# Reshaping a minibinder for ribonuclease P protein

The binder covers a mixed surface on the ribonuclease P protein component from Flavobacteriales. A helix and the neighboring strands form a hydrophobic patch, bordered by exposed backbone groups and a positively charged loop.

Target sequence: MDRTYNKHEKLKSQKLIEKLFTEGKSVSAYPLRLVFMETTFDDNVPIKTGVSASKRHFKKAVDRNRIKRLMREAYRLNKTIYFNNITTSYALMILYIGNSKPTYQQTEQSMNKLFKKFTNATSKETNNEKTT

Starting binder, 66 residues with three helices: QTVEEAAQGFLDFVEPADDKGSDESPPEIMREFVARLREEGKFSDDEIEEVAKQGRQLYIEDYFGQ

A model of the two together, with the target as the first chain:
């Protein structure tokens, strides 16, 4: 994986987003929540990721767009460290669940913690499949 | 209480989990919410299924709707 976050890596399917919120698992590192689900993609991309911020907490689109930009940058710059050992494909959605505007530094710190928790959660699932 | 009003209640039910950074997923939080509705006994099983559907859509629209 490289440090880009191009069109093919973005999660855009409305049906897949709905399935994530019906069947997905989660880990959290306040103020971020990661919802994820193992799946397959027709284009063989290993991970597709989307980001969003709550309209309930941020009424102005400019504020939501800034938060999403900070999350995308933190994701793009840090994903390579954590995703090298993934053996299956995942759909990821990263939600900003906080009530106040973050800095980039806060966003990056939480993103790294989130990735560590994701890696631990998916590694345990892989090991369990091996034993049964 | 209408199905639509109960579905709005899901967004309020999620806020404590968001505030404490719970690892519970939205489907897990929905399962807890539905269990409470069943205990209250105010809705049929079909109505509860519709509450869950509408509540999930409201949650998705909060993040992805225009």
């Amino acid at each position: 994986m490289d440090r880009t976050y191009n069109k093919h890596e973005k999660l855009k399917s409305q049906k897949l987003i709905e399935k994530l919120f019906t069947e997905g698992k989660s880990v959290s590192a306040y103020p971020l929540r990661l919802v994820f689900m193992e799946t397959t993609f027709d284009d063989n991309v290993p991970i597709k990721t989307g980001v969003s911020a709550s309209k309930r907490h941020f009424k102005k689109a400019v504020d939501r767009n800034r938060i999403k930009r900070l999350m995308r940058e933190a994701y793009r710059l840090n994903k390579t460290i954590y995703f090298n050992n993934i053996t299956t494909s995942y759909a990821l959605m990263i939600l900003y669940i906080g009530n106040s505007k973050p800095t980039y530094q806060q966003t990056e710190q939480s993103m790294n913690k989130l990735f560590k928790k994701f890696t631990n959660a998916t590694s345990k699932e892989t090991n369990n499949e091996k034993t049964t | 209480q209408t199905v639509e009003e109960a579905a709005q209640g899901f967004l309020d039910f999620v806020e404590p989990a968001d505030d404490k950074g719970s690892d519970e997923s939205p489907p897990e939080i929905m399962r807890e919410f539905v269990a409470r509705l069943r205990e209250e006994g105010k809705f049929s099983d079909d109505e509860i299924e519709e509450v869950a559907k509408q509540g999930r859509q409201l949650y998705i629209e909060d993040y992805f709707g225009q």

Binder helix 3 lies against target F21 and reaches the basic loop at target K55 and R56. Helix 1 and the loop after it meet the strands around target S28 and R33, while helix 2 begins beside target F21.

Each step applies one or more swaps to the baseline, the best design so far. All structures and outcomes are computed predictions, with no measurements behind them.

## The strands and the neighboring helix

Step 1. As long as D19R, E24A and D46A are included, the binder is predicted to outbind the starting design. Before and after, binder position 19 only grazes target Y30 and N99, position 24 grazes target S26 and R33, and position 46 has no lasting contact. These contacts do not explain the gain, and no single swap can take the credit. All three enter the baseline.

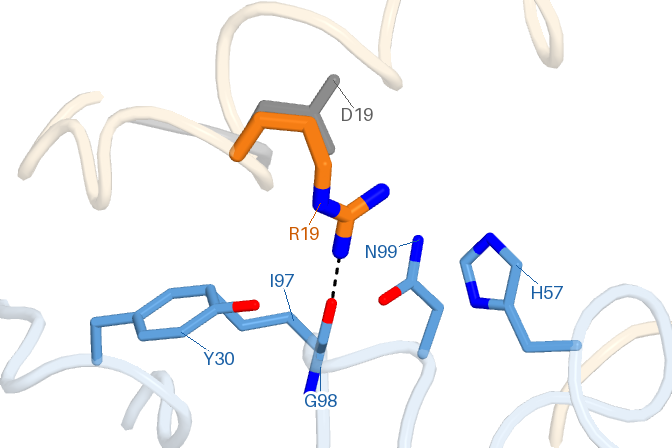
D19R near target Y30, H57, I97 and N99, with the old side chain gray, the new one orange and target residues blue. The close-ups each come from a single predicted structure, whose polar contacts are dashed; the text counts only contacts that most of the models share.

Step 2. Pairing A24Y with I60E probably impairs binding severely, so neither is kept. Binder Y24 gains contact with target R33 and backbone hydrogen bonds to target S26 and R33. On helix 3, however, I60 rests against target E18 and F21, whereas glutamate gives up that packing and brings a like charge close to E18. Repulsion and lost hydrophobic contact plausibly outweigh anything the tyrosine adds.

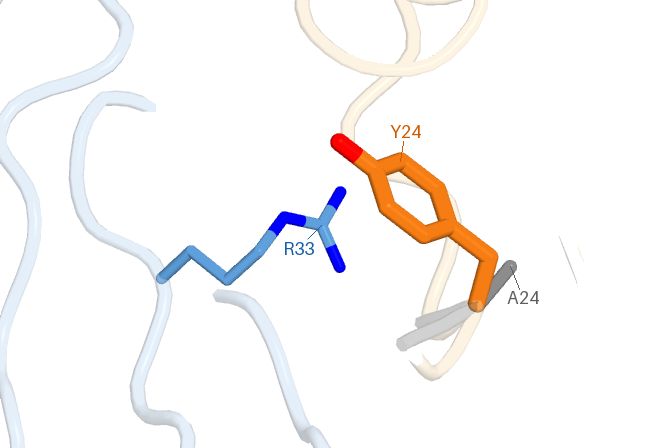
A24Y beside target R33.

Step 3. In the A17F variant, the modelled interaction with the target is strengthened. Binder A17 only brushes target R33, while F17 hydrogen-bonds to it through the backbone, as binder S22 ceases to do. Binder R19 also settles against target N99. The ring itself has no evident partner, so the benefit may come from repositioning the end of helix 1. A17F joins the baseline.

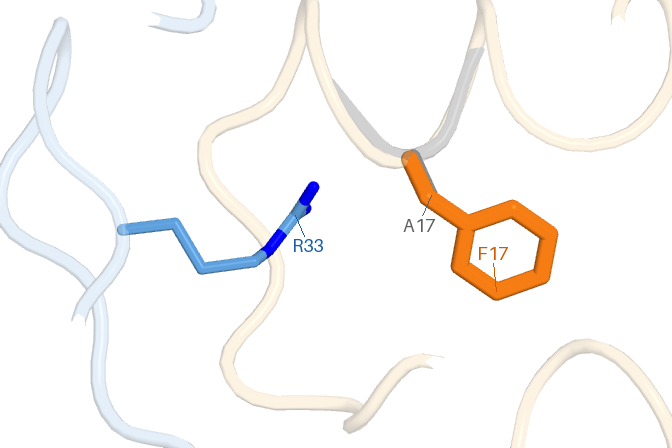
A17F beside target R33.

## The basic loop and the charged contacts

Step 4. The combined D18G, D62M and Y63R change is predicted to hurt binding greatly. Glycine loses binder D18's salt bridge to target R33 and its packing against target I97. Methionine merely leans on target R56, where binder D62 forms a salt bridge amid hydrogen bonds to target S54, K55 and R56. Binder R63 reaches the backbone of target Y96 but gives up the tyrosine's packing along target S52, A53 and S54. Any of these losses could matter, and the baseline stands.

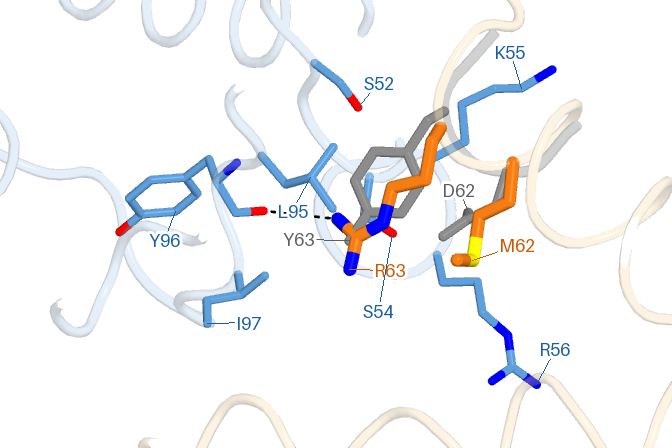
Y63R and D62M with target S52, S54, K55, R56, L95 and Y96.

Step 5. The computed outcome of G21K with D62L is a strongly destabilized complex, and both are dropped. Binder K21 adds packing against target Y30. Binder L62 keeps a backbone hydrogen bond with target K55, but cannot supply the aspartate's side-chain bonds, and binder E15 also loses its salt bridge to target R56. The loop seems to need a carboxylate, which can both accept hydrogen bonds and offset positive charge.

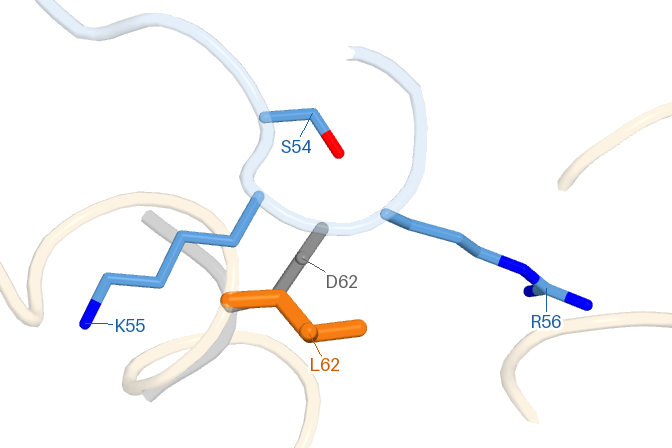
D62L with target S54, K55 and R56.

Step 6. The complex with the binder bearing D18A and R56E is likely far looser than with the baseline, which is retained. Binder A18 still touches target I97 but cannot form the salt bridge to target R33, and nearby binder F17 and R19 lose their hydrogen bonds to the target. Binder position 56 trades packing against target T22 for a hydrogen bond. As in step 4, losing D18 is a plausible cost, though it is not tested alone.

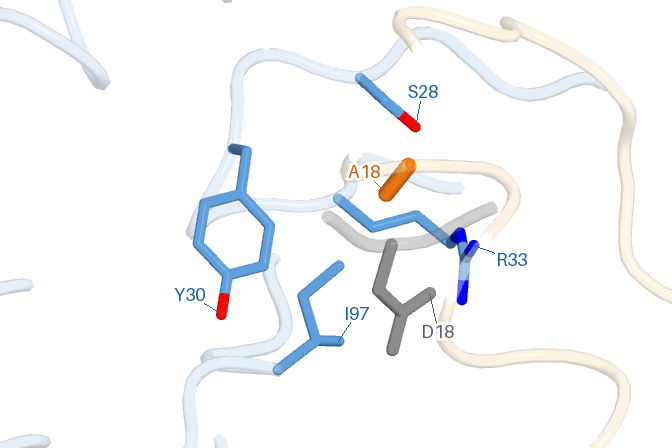
D18A near target S28, Y30, R33 and I97, with the old binder laid onto the new pose.

## In and around the central contact patch

Step 7. With D45E included, the binder is expected to track the baseline closely. This helix 3 position stays clear of the target with either acid, so lengthening the side chain by one carbon has little to act on. D45 stays.

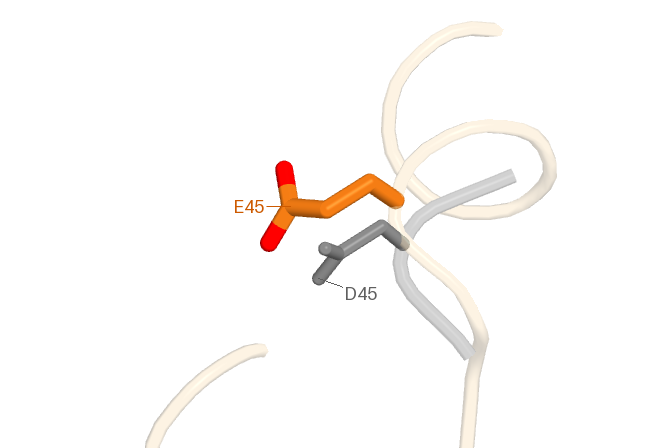
D45E, with no target residue close enough to draw.

Step 8. Together, S22V and R56T probably impair binding sharply, and neither is carried forward. Binder V22 preserves the backbone hydrogen bond to target S28, while binder position 56 shifts its packing from target T22 to F21. Elsewhere, the hydrogen bonds from binder F17 to target R33 and from binder R19 to the backbone of target I97 disappear. Branched valine may strain the loop, but the local contacts do not account for so large a drop.

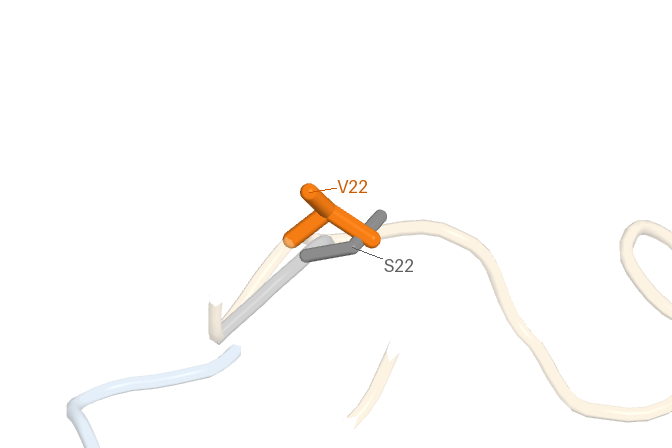
S22V, with no target residue near enough to be drawn.

Step 9. In the variant with G21F, P26M and P27R, the predicted interaction is greatly weakened. The new phenylalanine meets target Y30. At the start of helix 2, however, binder P26 fits against target F21 and V35, and P27 against target T22 and E23, while their replacements hardly reach the surface. Proline offers a compact nonpolar ring and a restrained backbone, which long, flexible side chains may fail to replace. The baseline is unchanged.

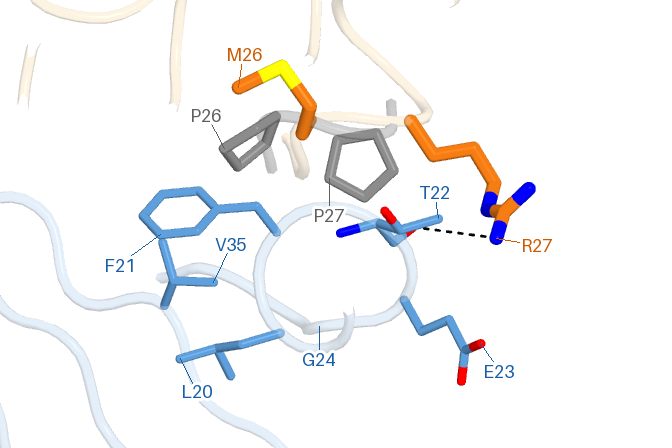
P27R and P26M with target F21, T22, E23 and V35.

## The rim and the hydrophobic patch

Step 10. The R19F change hurts predicted binding, so R19 stays. In the baseline, this arginine hydrogen-bonds to the backbone of target I97 and lies against target N99. Phenylalanine contacts target Y30 and N99, but its ring cannot donate that bond. Nearby backbone hydrogen bonds rearrange, and binder E15 loses its salt bridge to target R56. Extra packing appears to be a poor trade for the polar contact.

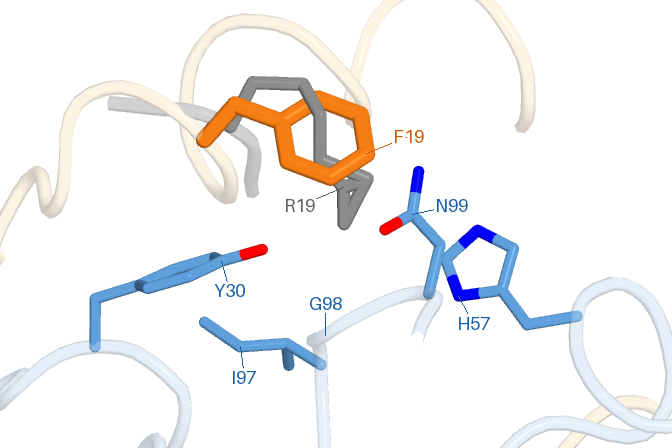
R19F with target Y30, H57, I97 and N99.

Step 11. As modelled, E61A leaves the stability of the complex about unchanged. Binder E61 hydrogen-bonds to target K55 through its backbone, while alanine makes only glancing contact. Neither that bond nor the acidic side chain seems to contribute much. The baseline keeps E61.

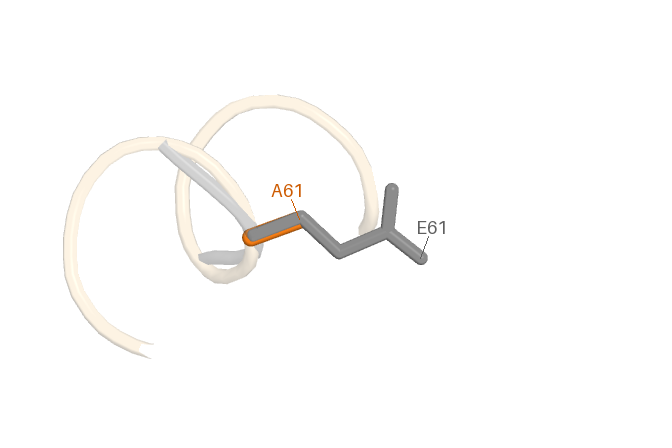
E61A, with no target residue close enough to show.

Step 12. The complex with the binder bearing R19S, A24Y and F64E is likely looser than with the baseline. Serine loses binder R19's hold on target I97 and N99, and binder Y24 this time only skims the surface. Binder F64 nestles among target I17, F21, S52 and M93, contacts that glutamate largely abandons. A charge is presumably ill suited to this mostly nonpolar patch, although its cost cannot be separated from the other swaps. None is kept.

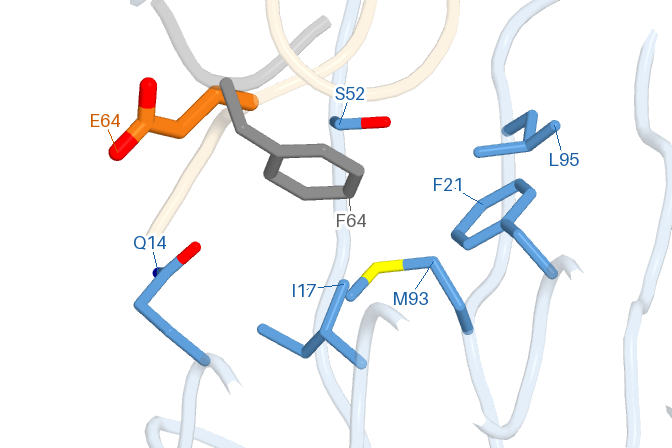
F64E with target Q14, I17, F21, S52 and M93.

Step 13. With Q66N included, the binder is predicted to stay level with the baseline. The terminal residue loses a backbone hydrogen bond to target K55 and retains only a faint contact. Chain ends are often mobile, which may make this bond cheap to lose. Q66 remains.

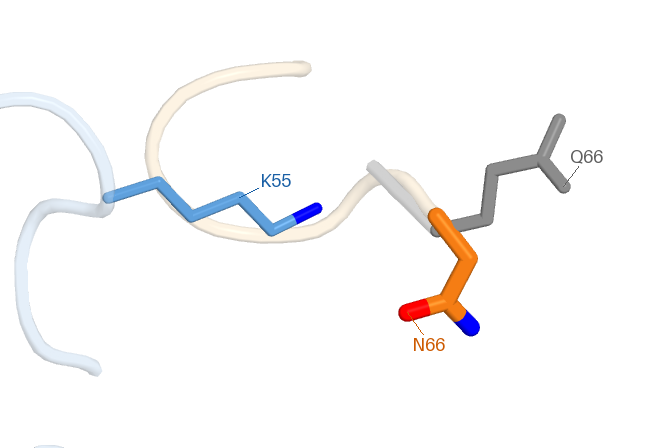
Q66N beside target K55.

Step 14. Combining G21V, D23Y and P27N probably impairs binding badly, and the baseline holds. Binder D23 forms a salt bridge with target K117 and a hydrogen bond to the backbone of target S28, whereas tyrosine keeps only the packing against target V27. Binder V21 adds little contact, and binder N27 hydrogen-bonds to the backbone of target T22 but lets go of target E23. Losing the acid is a likely cost, and replacing glycine and proline may also alter the backbone's shape.

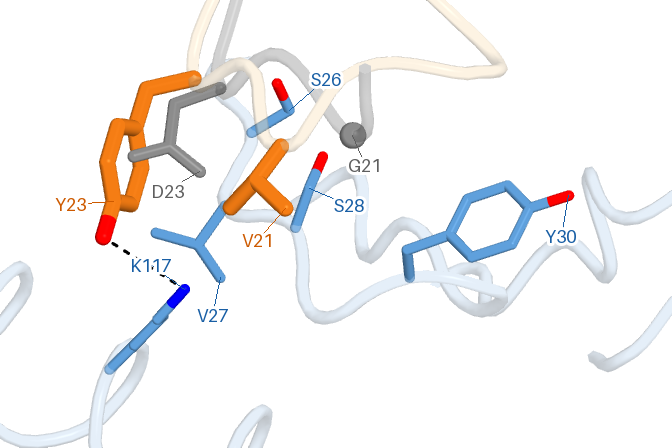
D23Y and G21V with target S26, V27, S28, Y30 and K117.

## Helix 3 and the binder's tail

Step 15. In the variant with R56M and Y59L, the computed interaction is strengthened. Binder position 56 moves from target T22 to F21, where methionine's flexible, nonpolar chain suits an aromatic ring. Binder L59 keeps contact with target F21 while giving up target L95. In addition, binder Y63 now reaches target F21, and binder E15 rests against target H57.

A better hydrophobic fit around target F21 is a reasonable explanation. Simply touching it is no guarantee, since binder T56 does so in step 8. The credit belongs to the pair, and both swaps enter the baseline.

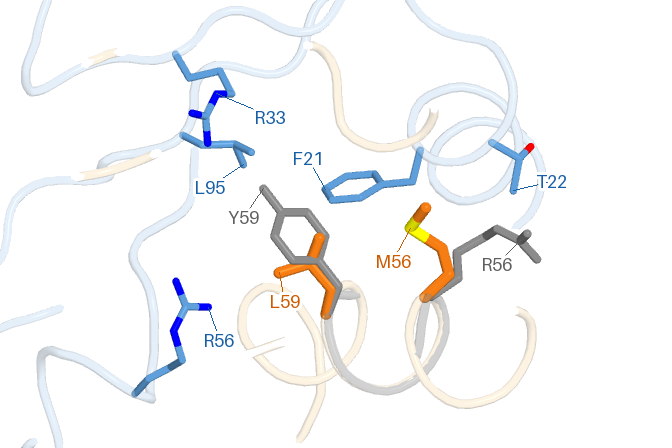
Y59L and R56M with target F21, T22, R33, R56 and L95.

Step 16. The G65S change is predicted to be neutral for binding. Either residue hydrogen-bonds to target K55 through its backbone, so the small added side chain appears to neither help nor interfere. G65 is retained.

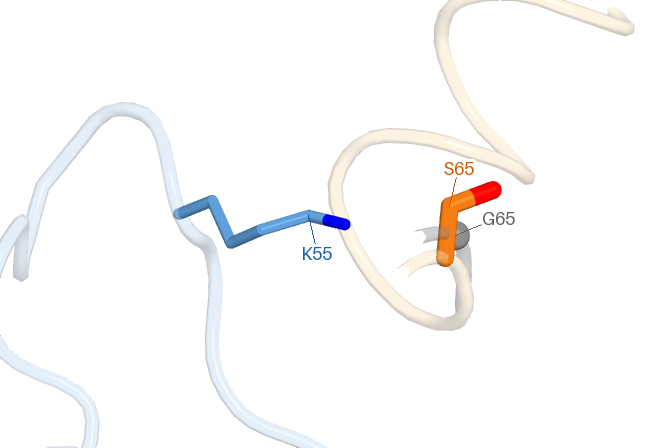
G65S beside target K55.

Step 17. The modelled outcome of D62P with Y63L is a destabilized complex. Proline loses all of binder D62's contacts with the basic loop. Binder L63 keeps target F21 but leaves target S52, A53, S54 and L95 for I17 and M93. The binder shifts on the surface, and its D12 replaces D18 in a salt bridge with target R56. The new contacts apparently fail to make up for those lost, and neither swap is kept.

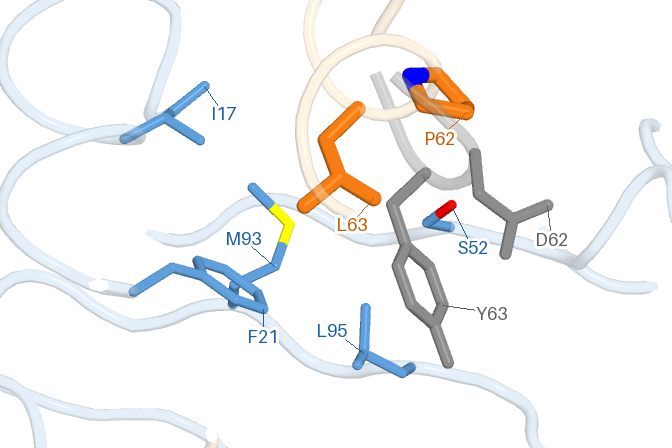
Y63L and D62P near target I17, F21, S52, M93 and L95, with the old binder laid onto the new pose.

## The interface as a whole

The best design is the baseline from step 15, carrying A17F, D19R, E24A, D46A, R56M and Y59L. It is predicted to bind far better than the starting design, and its interface is modelled with confidence.

Final sequence: QTVEEAAQGFLDFVEPFDRKGSDASPPEIMREFVARLREEGKFSDAEIEEVAKQGMQLLIEDYFGQ

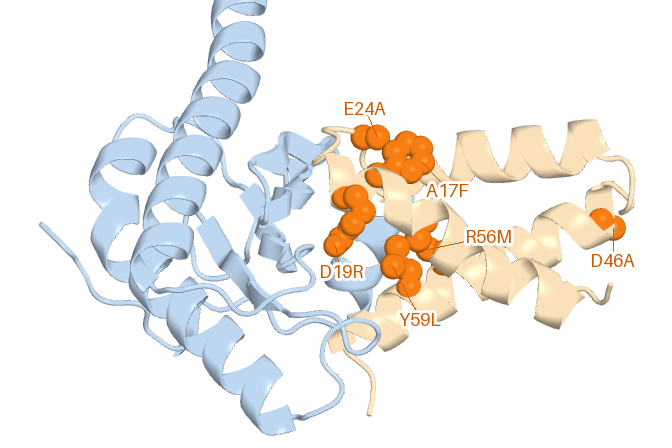
The final complex, with the target pale blue, the binder pale orange and side chains that differ from the start as orange spheres.

The predictions favor a nonpolar cluster around target F21, supplied by binder P26, P27, M56, L59, I60, Y63 and F64. Compact prolines suit the start of helix 2, aliphatic side chains suit positions 56, 59 and 60, and aromatic rings at 63 and 64 extend the packing onto the target's strands.

Around that cluster, they favor acids facing the target's basic residues: binder D62 at the loop from target S54 to R56, binder D18 at target R33 and R56, and binder D23 at target K117. Every variant that replaces D62 fares worse, though always alongside other swaps. Single swaps support phenylalanine over alanine at binder position 17 and arginine over phenylalanine at 19. Binder positions 45, 61, 65 and 66 tolerate the modest swaps tried.

The predictions disfavor designs that put acids at binder positions 60 or 64, replace the helix 2 prolines, or give up a well-placed salt bridge or side-chain hydrogen bond for hydrophobic bulk.